A binder that meets greasy side chains, exposed backbone and an acidic loop in a single patch must shed water from the first while leaving the others with polar partners. That was the problem posed by this site on a CheW-like domain-containing protein from Pseudomonadota.

Target sequence: MNELPSAWLKPSEALNRPLNRQVDDRIHGLTHVQVNRRLGFHVGNIGLLIGERAISELREWVTLCPIPNTAHWLMGIINLRGNLIPVFDLNLLLGLERTAEKKKRMLLILGQGEEAGGIVIDDLPIHIALTALDRLETIPPLPAAIKPFATVAYEKNGEVWFNFEHKGFFESLATRVAV

Starting minibinder, 94 residues: DLLEFLKDNLRDTVKEMGGSEKEVEEVIKILNEVEKNASKLPKKKRIKFLEEKYKEIEKVVKRIEEKAGPSESLVKQFFQAVRFFFLPFLNSPN

Binder helices 1 and 4 lay against the target's strand residues I77, L84 and P86 and the loops carrying I67, N69, E114 and V177. All structures and effects on binding were computed with a model, not measured.

## Mutant 1: Q80→K

Binder Q80, in helix 4, hydrogen-bonded to the backbone of target L84 and rested against E114. Q80→K was predicted to make the binder bind better, and this mutant became the baseline. Lysine kept both interactions, so the contacts alone did not explain the gain. Its long stem or its charge may have suited the surroundings of E114.

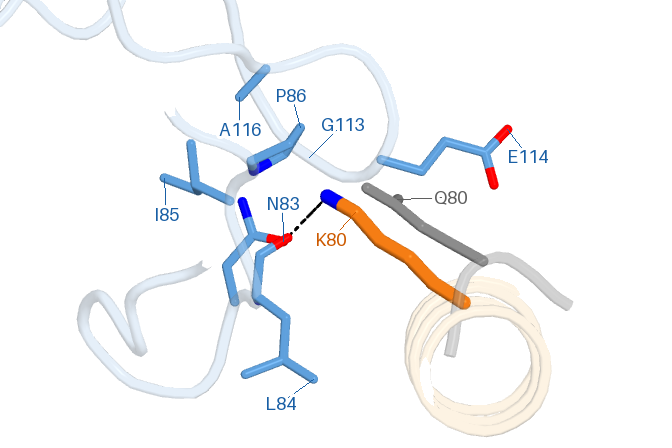
Q80→K near target L84 and E114, with the old side chain gray, the new one orange and target residues blue. Only one of the repeated predictions is pictured each time, with dashes for its possible hydrogen bonds; the text counts only contacts that most of the models share.

## Mutant 2: N91→F

Binder N91 hydrogen-bonded to the backbone of target N69 and touched N69 and A178. With N91→F, predicted binding deteriorated relative to the baseline. The ring reached target V177 as well but gave up the hydrogen bond, and perhaps fitted too awkwardly to repay that loss.

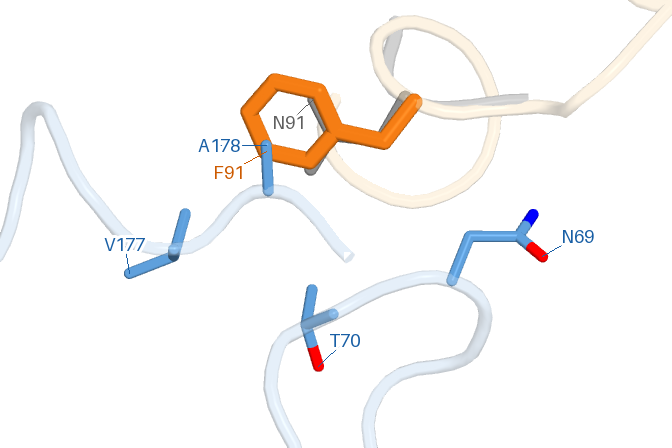
N91→F beside target N69, V177 and A178.

## Mutant 3: Q77→H and A81→M

In helix 4, Q77 only grazed target G82, and A81 only grazed target L84. The mutant carrying Q77→H and A81→M was predicted to bind far less tightly than the baseline. H77 made only glancing contacts. M81 pressed on target L84, while binder F84 lost that residue and binder F5 lost target C65. Crowding by methionine was plausible, but neither substitution was tested alone.

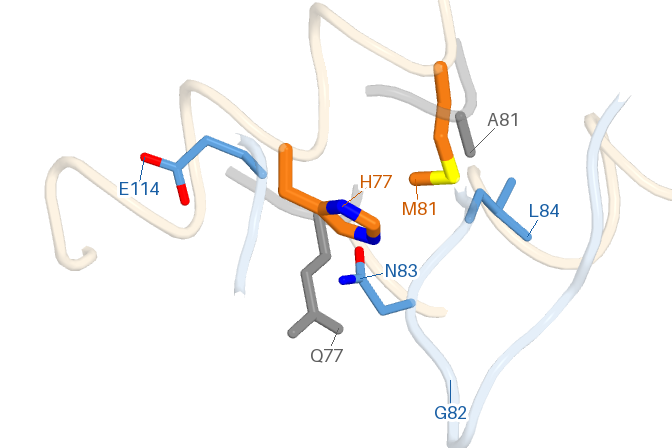
Q77→H and A81→M with target G82, N83, L84 and E114.

## Mutant 4: A81→Q

Here A81, with its light touch on target L84, was the only binder residue replaced. In the model, A81→Q made the binder bind far worse. Glutamine lay more fully against L84, yet the added contact did not help, probably because there was little room at this position.

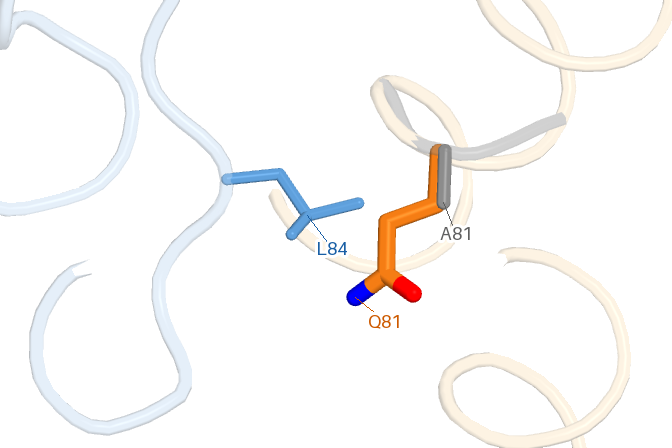
A81→Q beside target L84, with the old binder laid onto the new pose.

## Mutant 5: N9→F and S92→E

N9 in helix 1 rested on target L84, while S92 in a binder loop scarcely reached target N69. With N9→F and S92→E, computed binding improved, and both entered the baseline. F9 covered target N79, G82 and L84, binder Q77 gained contact with target N83, and E92 remained peripheral. The broader coverage may have helped, but the credit could not be divided.

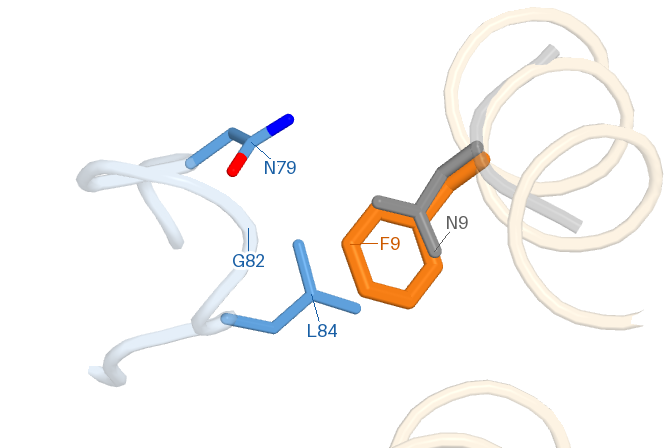
N9→F with target N79, G82 and L84.

## Mutant 6: N91→L

Binder N91 still held the backbone of target N69 and touched A178. The N91→L mutant was expected to bind about as tightly as the baseline and was not kept. Leucine lost the hydrogen bond but met target N69, T70, V177 and A178. This packing apparently offset the loss, as the bulkier phenylalanine's had not.

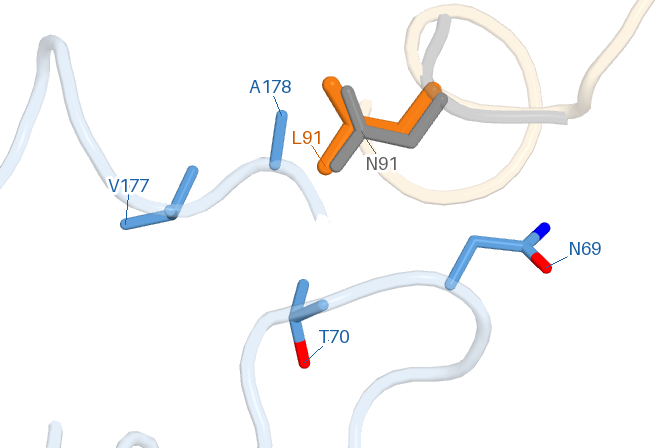
N91→L among target N69, T70, V177 and A178.

## Mutant 7: Q77→K

Binder Q77 now lay against target N83 and hydrogen-bonded to it. Q77→K made no appreciable difference to predicted binding, so glutamine stayed. Lysine instead bonded to the backbone of target G82 and leaned on E114, which suggested an even exchange of partners.

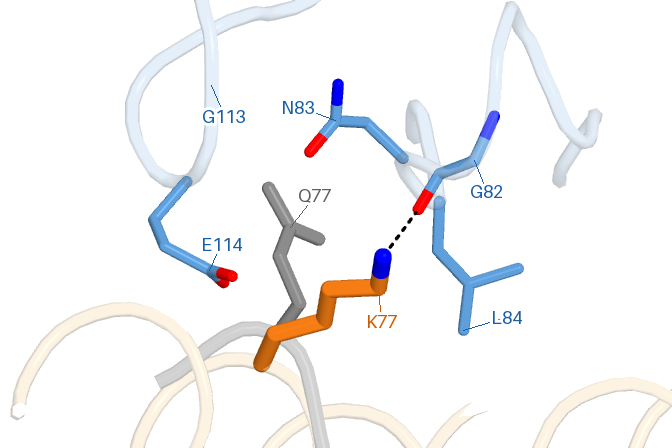
Q77→K near target G82, N83 and E114.

## Mutant 8: F9→T

The ring of binder F9 spanned target N79, G82 and L84. With F9→T, modelled binding deteriorated. Threonine retained only L84, while binder F5 lost target C65 and binder Q77 no longer packed against target N83. The short, branched side chain probably surrendered surface without supplying a hydrogen bond in return.

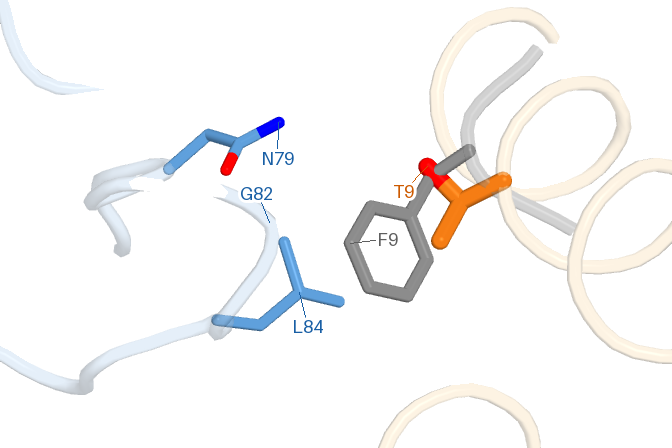
F9→T with target N79, G82 and L84.

## Mutant 9: Q77→D

The amide of binder Q77 had target N83 as its hydrogen-bond partner. The Q77→D mutant was predicted to bind less tightly than the baseline. Aspartate hardly reached target N83 or E114, and binder K80 lost a hydrogen bond to the E114 backbone. Shorter reach and a negative charge near that glutamate were the likely causes.

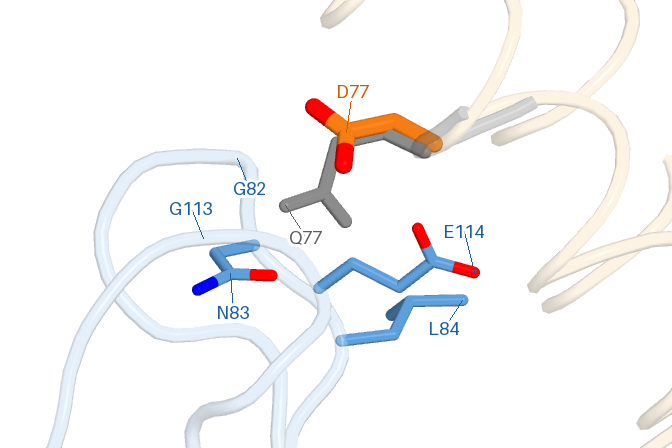
Q77→D near target N83, G113 and E114.

## Mutant 10: L6→W and K76→H

Binder L6 sat against target I77, and binder K76 formed a salt bridge with target E114. Together, L6→W and K76→H were predicted to make the binder bind far worse. The model could not place this mutant reliably, so its contacts were unknown. Tryptophan's bulk, the replacement of a charged lysine, or both might have been responsible.

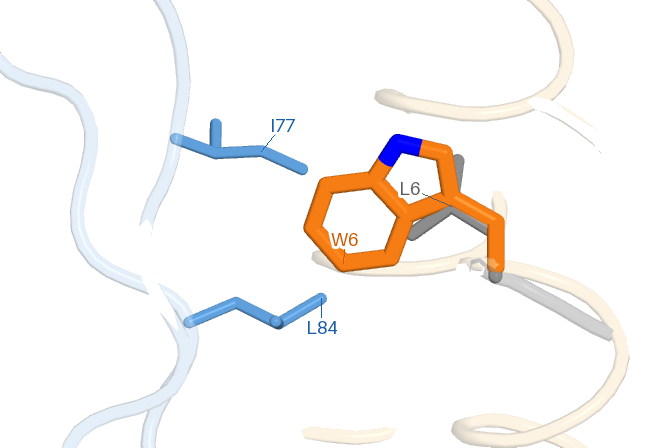
L6→W near target I77 and L84, with the mutant laid onto the earlier design's pose.

## Mutant 11: F5→R

F5 in helix 1 nestled among target C65, I77, N79 and L84. With F5→R, computed binding deteriorated sharply. Arginine found no lasting partner, and binder Q77 and K80 lost their packing against target N83 and E114, respectively. A charged group is costly to strip of water and was probably ill suited to this largely nonpolar patch.

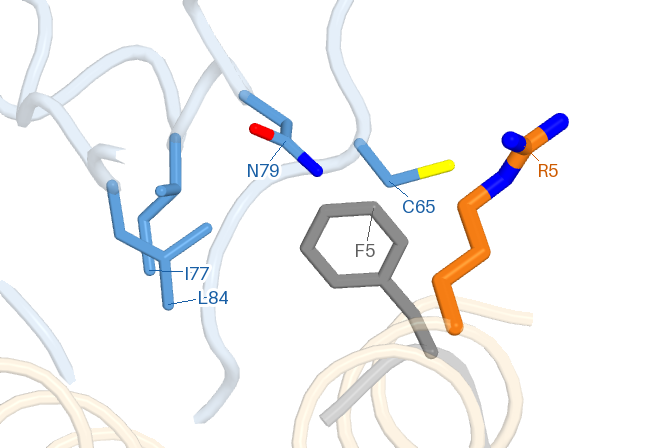
F5→R with target C65, I77, N79 and L84.

## Mutant 12: L3→F and L6→V

In helix 1, L3 had no persistent contact with the target, whereas L6 touched target I77. The mutant carrying L3→F and L6→V was predicted to bind more tightly and became the baseline. F3 stayed out of the interface, and V6 only brushed target I77 and L84. Binder L2, however, gained target P68, and binder F9 gained target N83. The helix may have settled more favorably, through either substitution or both.

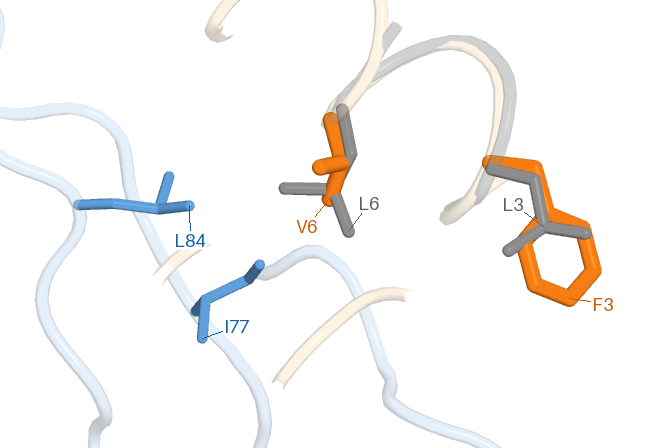
L6→V and L3→F with target I77 and L84.

## Mutant 13: K80→I

Binder K80 hydrogen-bonded to the backbones of target L84 and E114. K80→I left predicted binding essentially the same, and lysine was retained. Isoleucine made neither bond but lay against E114. Nonpolar packing could apparently stand in for those bonds, and a positive charge did not seem essential here.

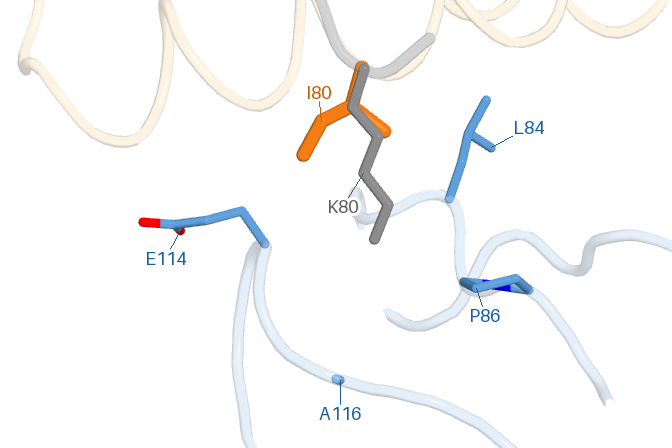
K80→I among target L84, P86, E114 and A116.

## Mutant 14: Q77→M and L87→S

Binder Q77 bonded to target N83 and touched E114, while binder L87 lay among target I67, T70, V177 and A178. With Q77→M and L87→S, modelled binding deteriorated greatly. No trustworthy arrangement of the complex emerged. Serine could hardly replace leucine's hydrophobic surface, but methionine also removed an amide, and the two effects were not separated.

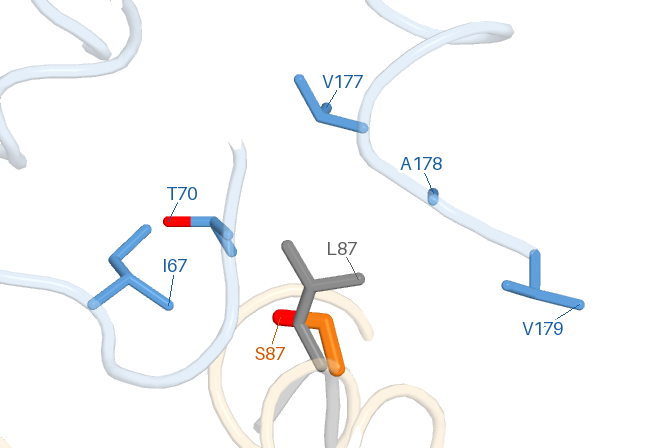
L87→S near target I67, T70, V177 and A178, with the mutant laid onto the earlier design's pose.

## Mutant 15: A81→R

The methyl group of binder A81 still just reached target L84. The A81→R mutant was expected to bind less tightly than the baseline. Arginine lay on L84 and bonded to the backbone of target G82, but binder L2 lost target P68. Bulk here again seemed to disturb the fit, with the new bond perhaps softening the penalty.

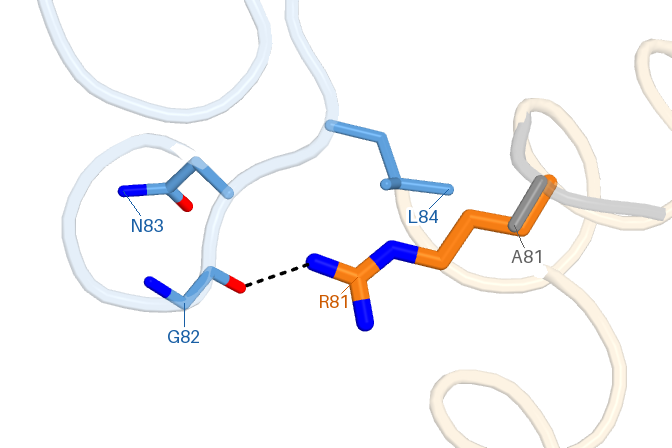
A81→R beside target G82, N83 and L84.

## Mutant 16: F9→N

Binder F9 by now covered target N79, G82, N83 and L84. F9→N, which restored the starting residue, was predicted to make the binder bind better and was carried forward. Asparagine touched L84 and hydrogen-bonded to the G82 backbone. Binder V6 and A81 closed onto target L84, and binder Q77 reached target G113. In this background, a compact amide may have allowed a closer approach than the ring. The result also cautioned against crediting phenylalanine for the gain in mutant 5.

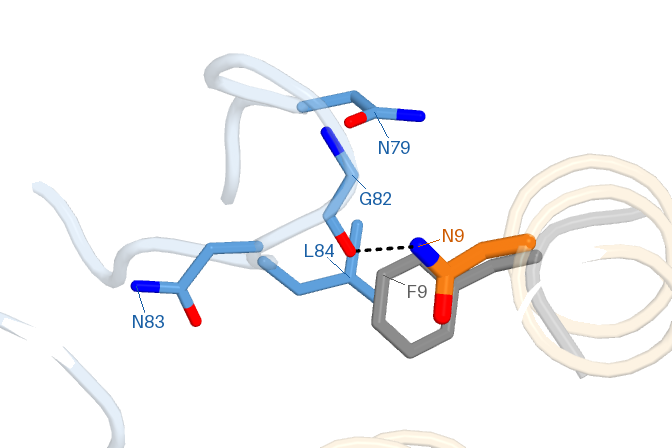
F9→N with target N79, G82, N83 and L84.

## Mutant 17: P88→I

P88 in helix 4 fitted against target I67 and P68, and its backbone hydrogen-bonded to target N69. With P88→I, predicted binding fell steeply. Isoleucine held no stable contact, and binder S73 and Q77 lost their interactions with target E114. Proline's compact ring and its effect on helix shape probably helped to position this whole face.

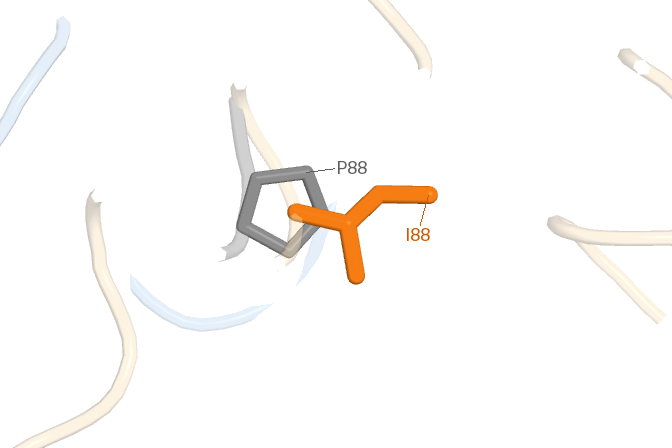
P88→I, with the old binder laid onto the new pose and no target residue close enough to be drawn.

## Mutant 18: N9→M

Binder N9 bonded to the backbone of target G82 and rested on L84. The N9→M mutant was computed to bind less tightly than the baseline. Methionine kept L84 but not the bond. Binder F5 lost target I78 and N79, and binder V6 lost L84, although binder K80 gained a bond to the target G113 backbone. The amide had probably helped to seat helix 1.

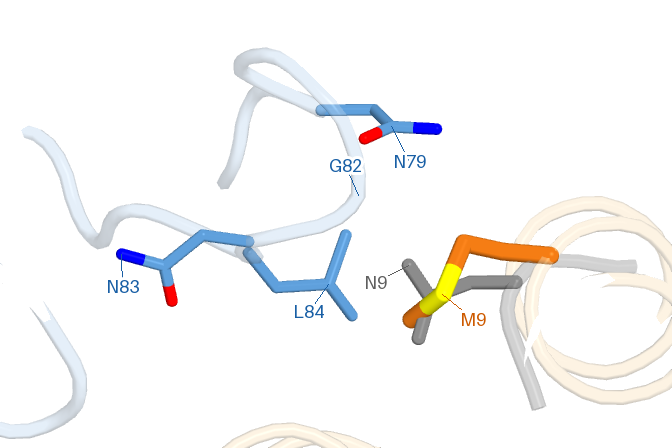
N9→M with target N79, G82, N83 and L84.

## The final design

Mutant 16 was the best of the series and was predicted to bind far better than the start, with a confidently modelled interface. It differed from the start by L3→F, L6→V, Q80→K and S92→E.

Final sequence: DLFEFVKDNLRDTVKEMGGSEKEVEEVIKILNEVEKNASKLPKKKRIKFLEEKYKEIEKVVKRIEEKAGPSESLVKQFFKAVRFFFLPFLNEPN

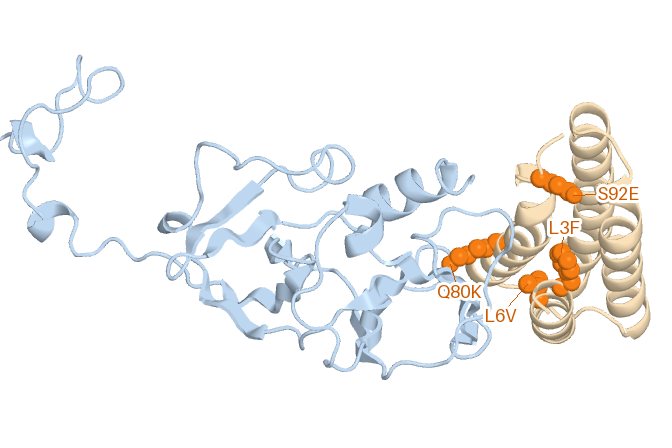
The final complex, with the target pale blue, the binder pale orange and side chains that differ from the start as orange spheres.

The predictions favored a hydrophobic core of contacts: binder L2 and F5 over target C65 and I77, binder F84 among target I67, I77, L84 and P86, and binder L87 and P88 against the target loop bearing I67. Beside target L84 they favored small side chains, with alanine at position 81 and valine at 6, although valine was tested only together with F3.

Around this core, the predictions favored polar groups that reached the target's backbone: asparagine at 9 for G82, lysine at 80 for L84, E114 and A116, and asparagine at 91 for N69. Isoleucine at 80 and leucine at 91 served about as well, and position 77 accepted glutamine or lysine.

They argued against arginine at 5, threonine or methionine at 9, aspartate at 77, bulk at 81, isoleucine in place of P88 and phenylalanine at 91. Tryptophan at 6 and serine at 87 were also suspect, though each was seen only alongside another substitution.